Q: A histidine in a His-X-Thr motif marks the site on this target, the HXTX phosphoesterase from Actinomycetes.
The target: MSALIVAAAFGAAAQASLDRLREQWFPPERNQLAAHLTLFHALPADALEEVTAALTRVCEQPAPAAEVTGVRSLGRGAALVVASPGLERVRGQLAAGFAGRLTRQDAHGFRPHVTVQNFVAPEVARATVARLSEGFVPWPLELTGLTVHRYLGGPWEPLAHVGFAARAD
The starting minibinder: QLLKTGVPLPLYVEFYKRLRKKHGVSDEAMFLFTMADDFDAEEAGSGLSEALPAALDRDIAAFIRAN

Here is the predicted structure of the unmutated complex.
């Protein structure tokens, strides 16, 4: 199976902080990826030019503000909840361009998040959510652009990076 | 590149091809296994037997140690 993955790009400090959380909470034998925020898991593999053009258009605006606002269970994992009305609008614009070509997962809805733990027992996930939620203070999450990768049967091949206009400011 | 290992991408791609063939894993099941990181519990639990993820994890860990 081949597919295109669209994700948000973080600022370098944000990326480092999120990667540290994955190192702390994610089972080490399964922690194969840097922290990421996925917009689409499987766009059509043959649509790279169309996807890249769509990303270029939606990135002609400043980077949307984003904030980590809490922690939620994934059932067998935990994720940071991200609030970004601007990113939700960007994702909605992209999704409209691919209506009828989305997988079930990508058509289900968009709840932006950054996974810090998965592949654990449900009671472990509940404990993680409880511990990360203690004294939780929302914090800003810097977004810098959108990326496209090709799913290669396990690893992801980077194909494109499109910066938001605010990165130039 | 989101992969955290120092293993070159072509070698990693060939490893995952061999891994899938060795365990008789369908393309869809491998996709769900590798992308489960991003899905909630409903989506993360679909399509895989409990024993298969452990066997995959063991081989992946061995590959990373060797490279």
């Amino acid at each position: 199976m081949s597919a295109l993955i669209v994700a948000a790009a973080f600022g370098a400090a944000a990326q480092a902080s999120l990667d540290r959380l994955r190192e702390q909470w994610f089972p080490p034998e399964r922690n194969q990826l840097a922290a990421h925020l996925t917009l689409f898991h499987a766009l059509p593999a043959d649509a790279l030019e169309e996807v890249t053009a769509a990303l270029t258009r939606v990135c002609e605006q400043p980077a949307p503000a984003a904030e980590v606002t809490g922690v939620r269970s994934l059932g067998r994992g935990a994720a940071l909840v991200v609030a970004s009305p601007g990113l939700e609008r960007v994702r909605g614009q992209l999704a409209a361009g691919f209506a009828g070509r989305l997988t079930r997962q990508d058509a289900h809805g968009f709840r932006p998040h950054v996974t810090v733990q998965n592949f654990v027992a449900p009671e472990v996930a509940r404990a993680t959510v409880a511990r990360l939620s203690e004294g939780f203070v929302p914090w800003p999450l810097e977004l810098t652009g959108l990326t496209v990768h090709r799913y290669l049967g396990g690893p992801w091949e980077p194909l494109a990076h499109v910066g938001f206009a605010a990165r130039a400011d | 590149q989101l992969l955290k290992t120092g293993v070159p991408l072509p070698l990693y791609v060939e490893f995952y091809k061999r891994l899938r063939k060795k365990h008789g894993v369908s393309d869809e099941a491998m996709f769900l296994f590798t992308m489960a990181d991003d899905f909630d519990a409903e989506e993360a639990g679909s399509g895989l037997s409990e024993a298969l993820p452990a066997a995959l994890d063991r081989d992946i860990a061995a590959f990373i140690r060797a490279n």
How are the replacements judged?

A: Each mutant is compared with the template, the best design so far. Every structure, and every gain, loss or tie, is a computational estimate rather than a measurement. Replaced residues are the binder's, and the partners they touch are the target's.

Q: What comes of glutamate 42 to glycine with glutamate 43 to tyrosine? Glu42 has no steady partner, and Glu43 grazes Gln105.

A: The modelled interaction hardly changes, so the template stays. Tyr43 rests against Phe119 and Gly42 brushes Leu74, apparently adding little.

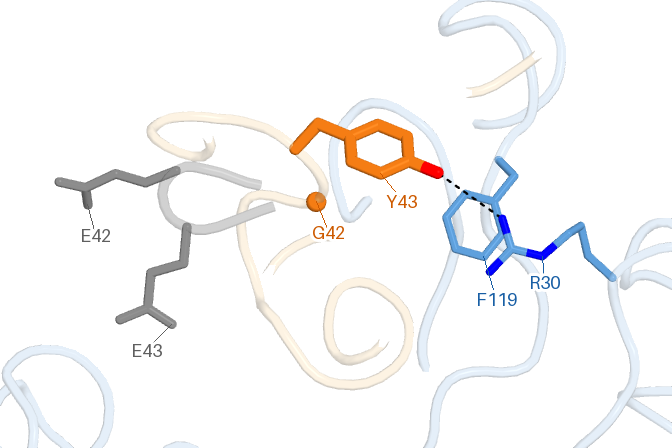
Tyr43 and Gly42 with target Arg30 and Phe119; old side chains are gray, new ones orange and target residues blue. Here and below, any dashes link polar atoms that lie close in one sampled model; the text goes by what most predictions agree on, which may be fewer bonds.

Q: Take leucine 9 to alanine, tyrosine 16 to phenylalanine, phenylalanine 31 to tyrosine and phenylalanine 39 to leucine. Leu9 and Tyr16 cover the loop around Pro155, Phe31 touches Met1, His41, Ala42 and Tyr151, and Phe39 meets Gln105.

A: The modelled interaction gets weaker, and no reliable pose emerges. Lost nonpolar surface may matter, but no single replacement can be blamed.

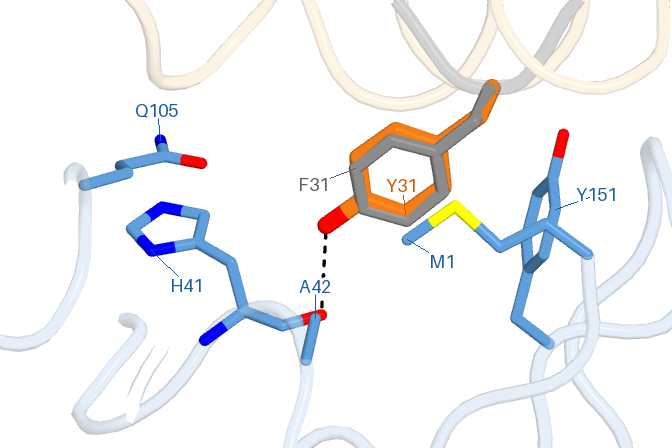
Phenylalanine 31 to tyrosine, with target Met1, His41, Ala42 and Tyr151.

Q: And leucine 2 to tryptophan with phenylalanine 33 to tyrosine? Leu2 lies against His36, His149 and Trp156 and shares a backbone hydrogen bond with Ala34. Phe33 touches Arg30.

A: Predicted binding stays level, and neither is kept. Trp2 meets Pro158 instead, perhaps offsetting the lost contacts, while Tyr33 skims Arg30 and Phe119.

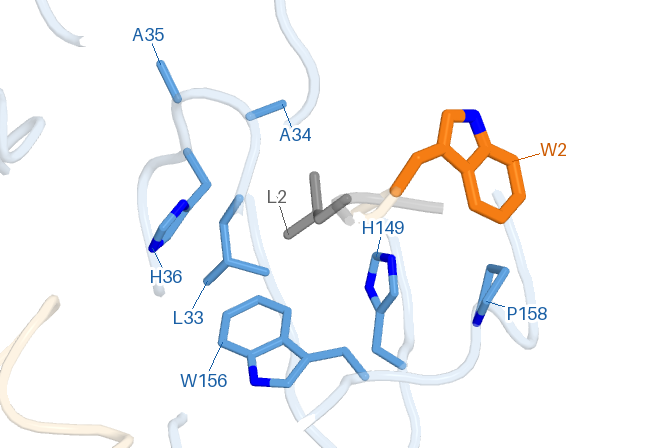
Leucine 2 to tryptophan, with target His36, His149, Trp156 and Pro158.

Q: What about phenylalanine 39 to tyrosine, next to Gln105, with isoleucine 64 to phenylalanine, which starts without a steady partner?

A: This pair weakens the modelled interaction. Either larger side chain might fit poorly, but the pose is too uncertain to tell.

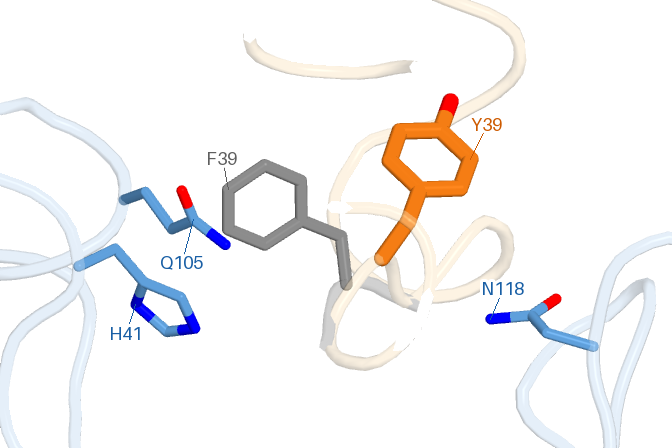
Phenylalanine 39 to tyrosine, with target His41, Gln105 and Asn118.

Q: Consider aspartate 27 to threonine, phenylalanine 31 to tyrosine, alanine 36 to histidine and aspartate 37 to serine. Asp27 hydrogen-bonds to Met1's backbone, Phe31 sits by Tyr151, Ala36 touches Asn118 and Phe119, and Asp37 forms a salt bridge with Arg22.

A: The modelled interaction is weaker, with no dependable pose. Serine cannot form that salt bridge, which is one possible cause among several.

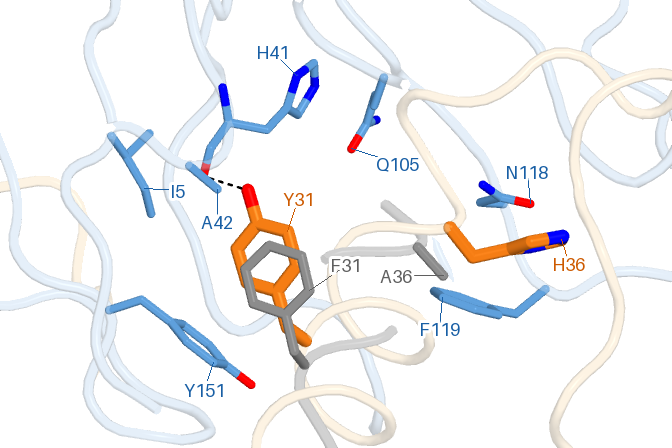
Tyr31 and His36 of the binder, with target His41, Asn118, Phe119 and Tyr151.

Q: How about leucine 3 to isoleucine, leucine 9 to glycine, tyrosine 16 to asparagine and phenylalanine 39 to leucine? The first three touch Pro155, and Phe39 touches Gln105.

A: The modelled interaction gets much weaker, and the binder's placement is uncertain. Glycine and asparagine plausibly strip the cover from Pro155, and glycine may also loosen the helix.

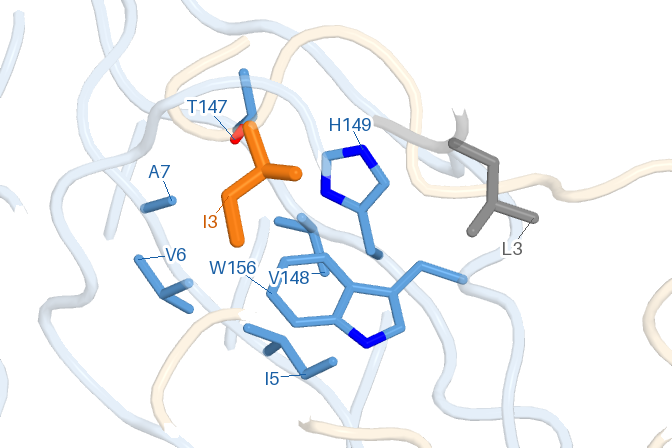
Leucine 3 to isoleucine, laid onto the template's pose, with target His149 and Trp156.

Q: Now leucine 3 to glutamine, aspartate 37 to glutamate, aspartate 40 to proline and alanine 41 to glutamate. Leu3 touches Pro155, Asp37 pairs with Arg22, Asp40 grazes Leu74, and Ala41 bonds to Leu74 through the backbone.

A: The modelled interaction gets stronger, and this mutant becomes the template. Gln3 adds a hydrogen bond to Trp156's backbone. Glu37 keeps Arg22 and extends to Asn118 and Phe119, Glu41 forms a salt bridge with Arg76, and Pro40 still grazes Leu74. Longer polar side chains seem to reach more partners, though the credit is shared.

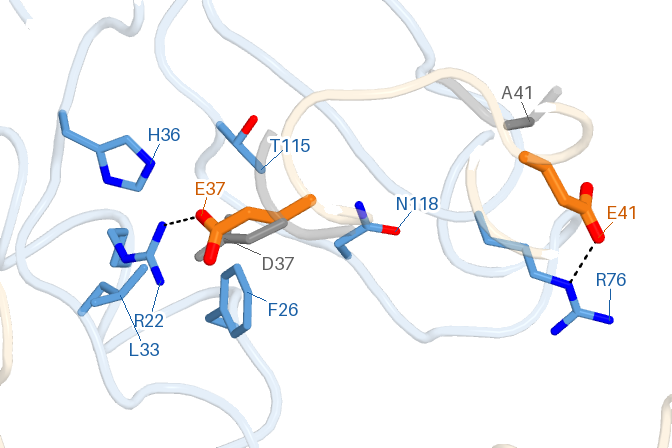
Glu37 and Glu41 of the binder, with target Arg22, Phe26, Arg76 and Asn118.

Q: What of phenylalanine 39 to methionine with aspartate 57 to alanine? Phe39 now touches His41 and Gln105, and Asp57 has a salt bridge with Arg30.

A: A weaker modelled interaction results. Met39 keeps only Gln105, and Ala57 touches Arg30 without the charge pairing. A flexible chain may cover His41 less well than a ring, but either loss could count.

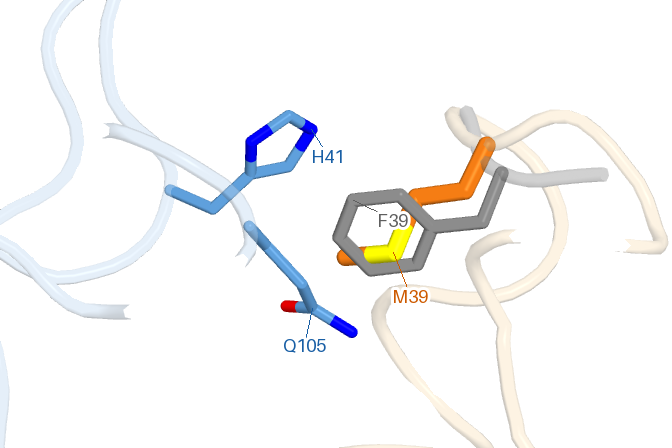
Phenylalanine 39 to methionine, with target His41 and Gln105.

Q: Suppose aspartate 57 to alanine comes with glutamate 37 to glutamine, affecting the residues paired with Arg30 and Arg22.

A: Predicted binding is about the same, and the template stands. Both salt bridges go, leaving Gln37 against Phe119 and Ala57 against Arg30. New contacts from binder Phe31 and Thr34 may compensate. The tie also points to Met39 as the previous mutant's likelier problem.

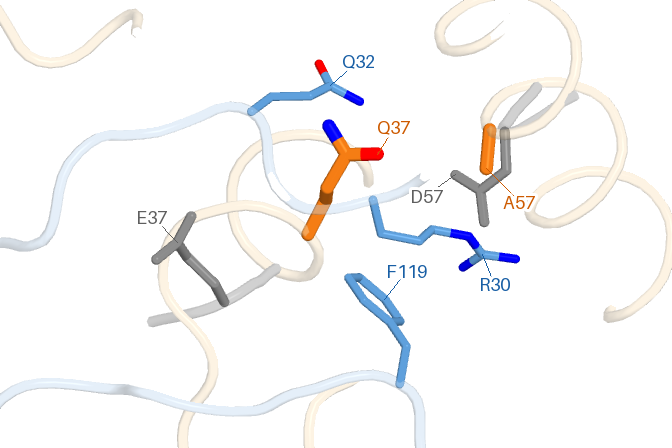
Gln37 and Ala57 of the binder, with target Arg30, Gln32 and Phe119.

Q: And glutamine 3 to leucine with glutamate 41 to aspartate? Gln3 bonds to Trp156's backbone, and Glu41 pairs with Arg76.

A: The modelled interaction weakens. Leu3 touches Pro155 but has no side-chain group for hydrogen bonding. Asp41 only brushes Leu74, probably being too short for Arg76.

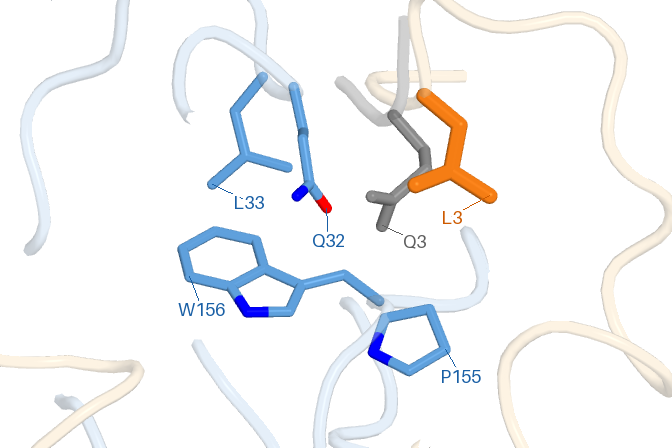
Glutamine 3 to leucine, with target Pro155 and Trp156.

Q: What happens with threonine 34 to glutamine and proline 53 to glutamine? Thr34 hydrogen-bonds to Tyr151, while Pro53 has no lasting contact.

A: The modelled interaction gets much stronger, giving a new template. Gln34 keeps Tyr151, bonds to Gly154's backbone and lies against Trp156, and binder Arg20 now bonds to Gly153's backbone. The longer amide seems to suit this loop's exposed backbone. Gln53 has no steady partner, though removing a proline could stabilize its helix.

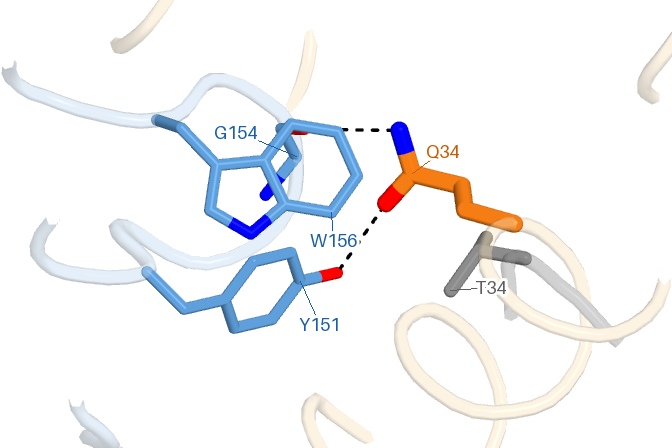
Threonine 34 to glutamine, with target Tyr151, Gly154 and Trp156.

Q: Take glutamine 1 to methionine, valine 13 to tryptophan, glutamate 37 to threonine and aspartate 38 to leucine. Gln1 grazes Pro158, Val13 touches Leu152, Glu37 pairs with Arg22, and Asp38 hydrogen-bonds to His36, Thr38 and His41.

A: Much weaker is the prediction. Leu38 leaves that polar cluster for Gln32 and Leu33, and Thr37 loses Arg22. Trp13 only skims Leu152, while binder Met1 meets Pro158. Losing the hydrogen-bonding acid at 38 is a likely cause, though it is not isolated.

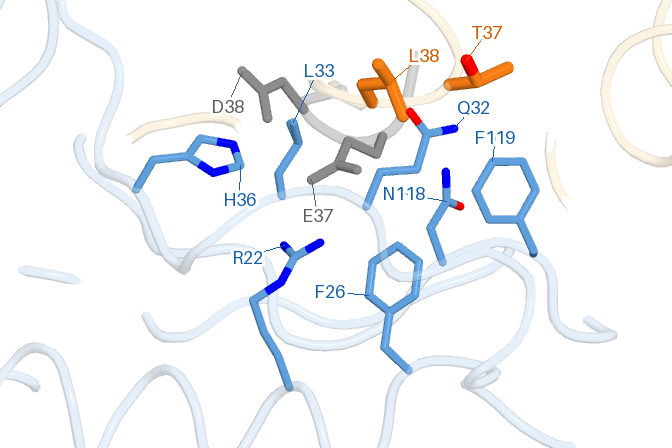
Thr37 and Leu38 of the binder, with target Arg22, Gln32, Leu33 and His36.

Q: How does leucine 2 to arginine fare with glutamate 28 to aspartate? Leu2 nestles against His36, His149 and Trp156, and Glu28 grazes Met1.

A: The modelled interaction gets weaker. Arg2 keeps only the backbone bond to Ala34, and Asp28 still grazes Met1. Since tryptophan was tolerated at 2, the charge may matter more than the size.

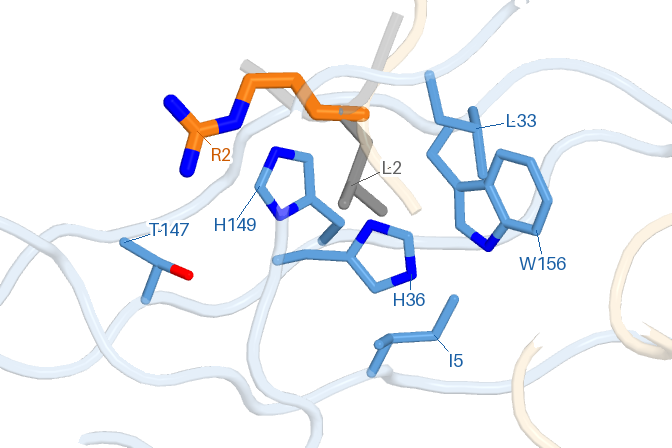
Leucine 2 to arginine, with target His36, His149 and Trp156.

Q: What about lysine 4 to proline with arginine 20 to methionine? Lys4 has a salt bridge with Glu23 and a backbone bond with Gln32, and Arg20 bonds to Gly153.

A: They make the modelled interaction far weaker. Pro4 merely brushes Gln32, Met20 has no steady partner, and binder Gln34 loses its bond to Tyr151. Proline has neither a charge nor a backbone NH, and methionine lacks arginine's donors, so both could contribute.

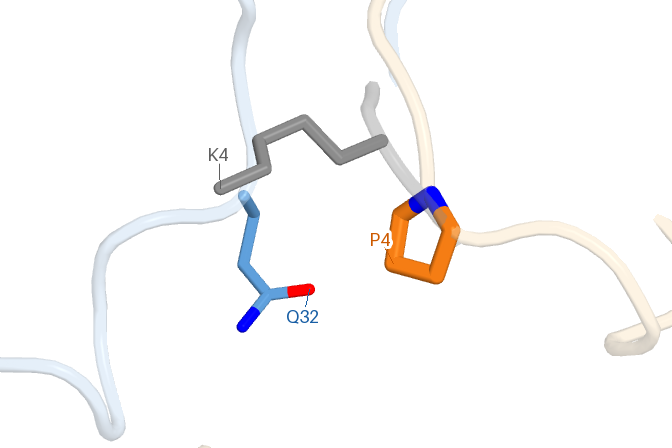
Lysine 4 to proline, with target Gln32.

Q: And phenylalanine 31 to valine with glutamate 37 to histidine? Phe31 touches Met1, His41 and Tyr151, and Glu37 touches Arg22, Phe26 and Phe119.

A: The modelled interaction weakens sharply, leaving no trustworthy pose. Valine may underfill the ring's space, and histidine may fit poorly beside Arg22.

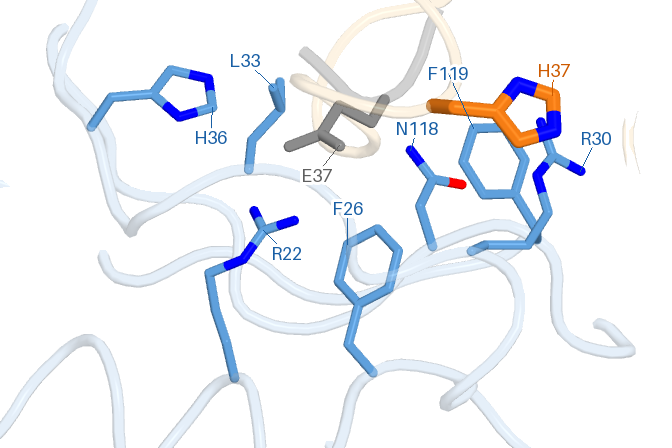
Glutamate 37 to histidine, laid onto the template's pose, with target Arg22, Phe26 and Phe119.

Q: Consider glutamine 3 to glutamate with tyrosine 16 to leucine. Gln3 bonds to Trp156's backbone, and Tyr16 covers Gly154 and Pro155.

A: Here the modelled interaction is much weaker. Glu3 keeps the bond, but Leu16 touches only Pro155, and binder Leu9 and Arg20 lose Leu152 and Gly153. The flat ring may support the grip on this whole loop, although the added charge could also hurt.

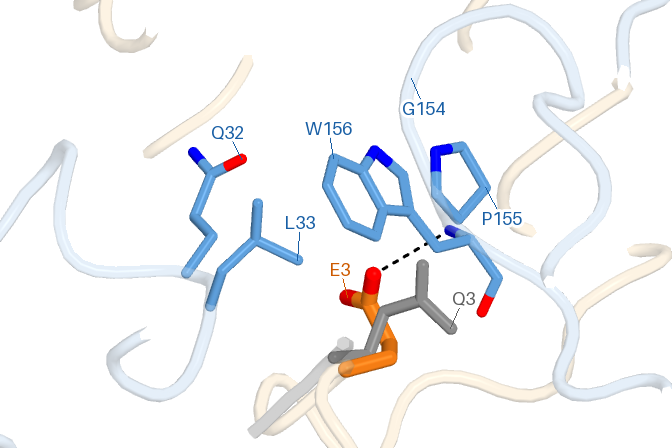
Glutamine 3 to glutamate, with target Gly154, Pro155 and Trp156.

Q: What comes of tyrosine 12 to glutamine with aspartate 57 to alanine? Tyr12 touches Pro155, and Asp57 pairs with Arg30.

A: The modelled interaction gets stronger, and this becomes the template. Gln12 still touches Pro155, while Ala57 gives up Arg30 and bonds to Gln32 through its backbone. That salt bridge looks dispensable, but the contacts do not clearly explain the gain.

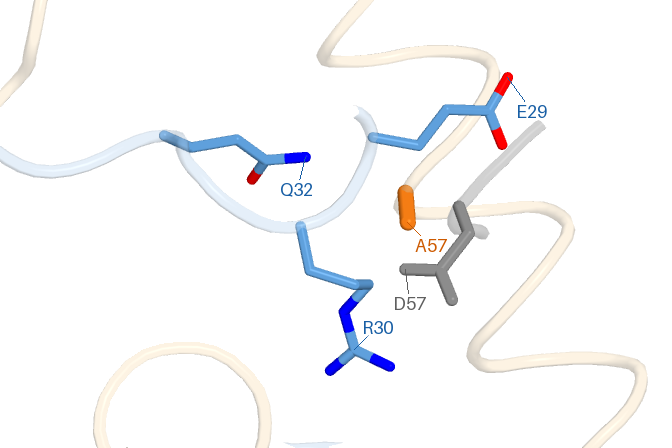
Aspartate 57 to alanine, with target Glu29, Arg30 and Gln32.

Q: And valine 7 to alanine, tyrosine 16 to phenylalanine, glutamate 37 to glutamine and phenylalanine 39 to methionine? Val7 has no steady partner, Tyr16 covers Gly154 and Pro155, Glu37 pairs with Arg22, and Phe39 touches His41 and Gln105.

A: The modelled interaction gets far weaker. Ala7 and Phe16 leave their contacts unchanged, Gln37 holds Arg22 by a hydrogen bond alone, and Met39 loses His41, as does binder Phe31. Gln37 was tolerated earlier, so lost packing around His41 is a plausible cause.

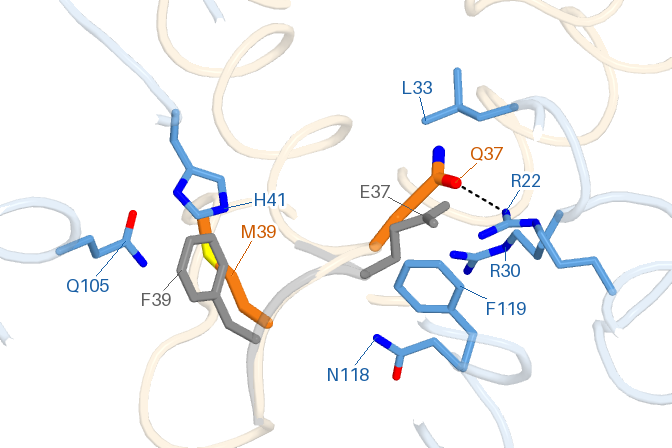
Gln37 and Met39 of the binder, with target Arg22, His41, Gln105 and Asn118.

Q: Which design comes out best?

A: The template carrying Gln3, Gln12, Gln34, Glu37, Pro40, Glu41, Gln53 and Ala57. Its modelled interaction is much stronger than the starting design's, and its interface is confidently predicted.
Its sequence: QLQKTGVPLPLQVEFYKRLRKKHGVSDEAMFLFQMAEDFPEEEAGSGLSEALQAALARDIAAFIRAN

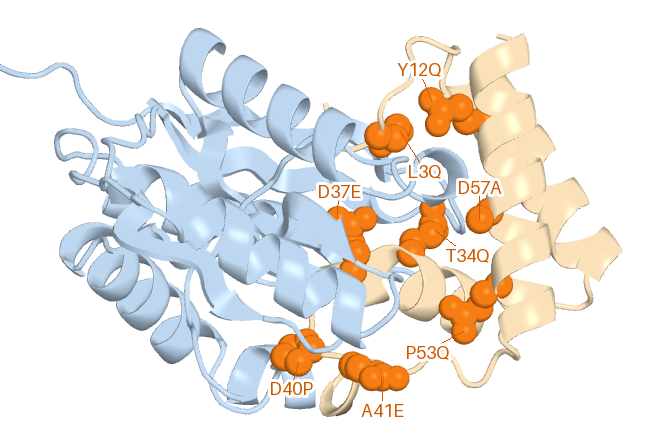
The final complex, target pale blue and binder pale orange, with changed side chains as orange spheres.

Q: What does this target want from a binder?

A: The predictions favor an acid at binder position 38 among the target's His36, Thr38 and His41, with phenylalanines at 31 and 39 against His41. They favor glutamates at 37 and 41, near Arg22 and Arg76, though glutamine at 37 can be tolerated. The loop from Tyr151 to Trp156 suits nonpolar cover from Leu9, Val13 and Tyr16, plus hydrogen bonds from Gln3, Gln34 and Arg20. Position 2 suits an uncharged, nonpolar side chain, and Lys4 supplies a charge for Glu23 and a backbone bond to Gln32.

The predictions disfavor giving up the rings at 16, 31 and 39, or placing leucine at 38, proline at 4 or arginine at 2. Since the replacements all come in groups, each of these preferences is an inference.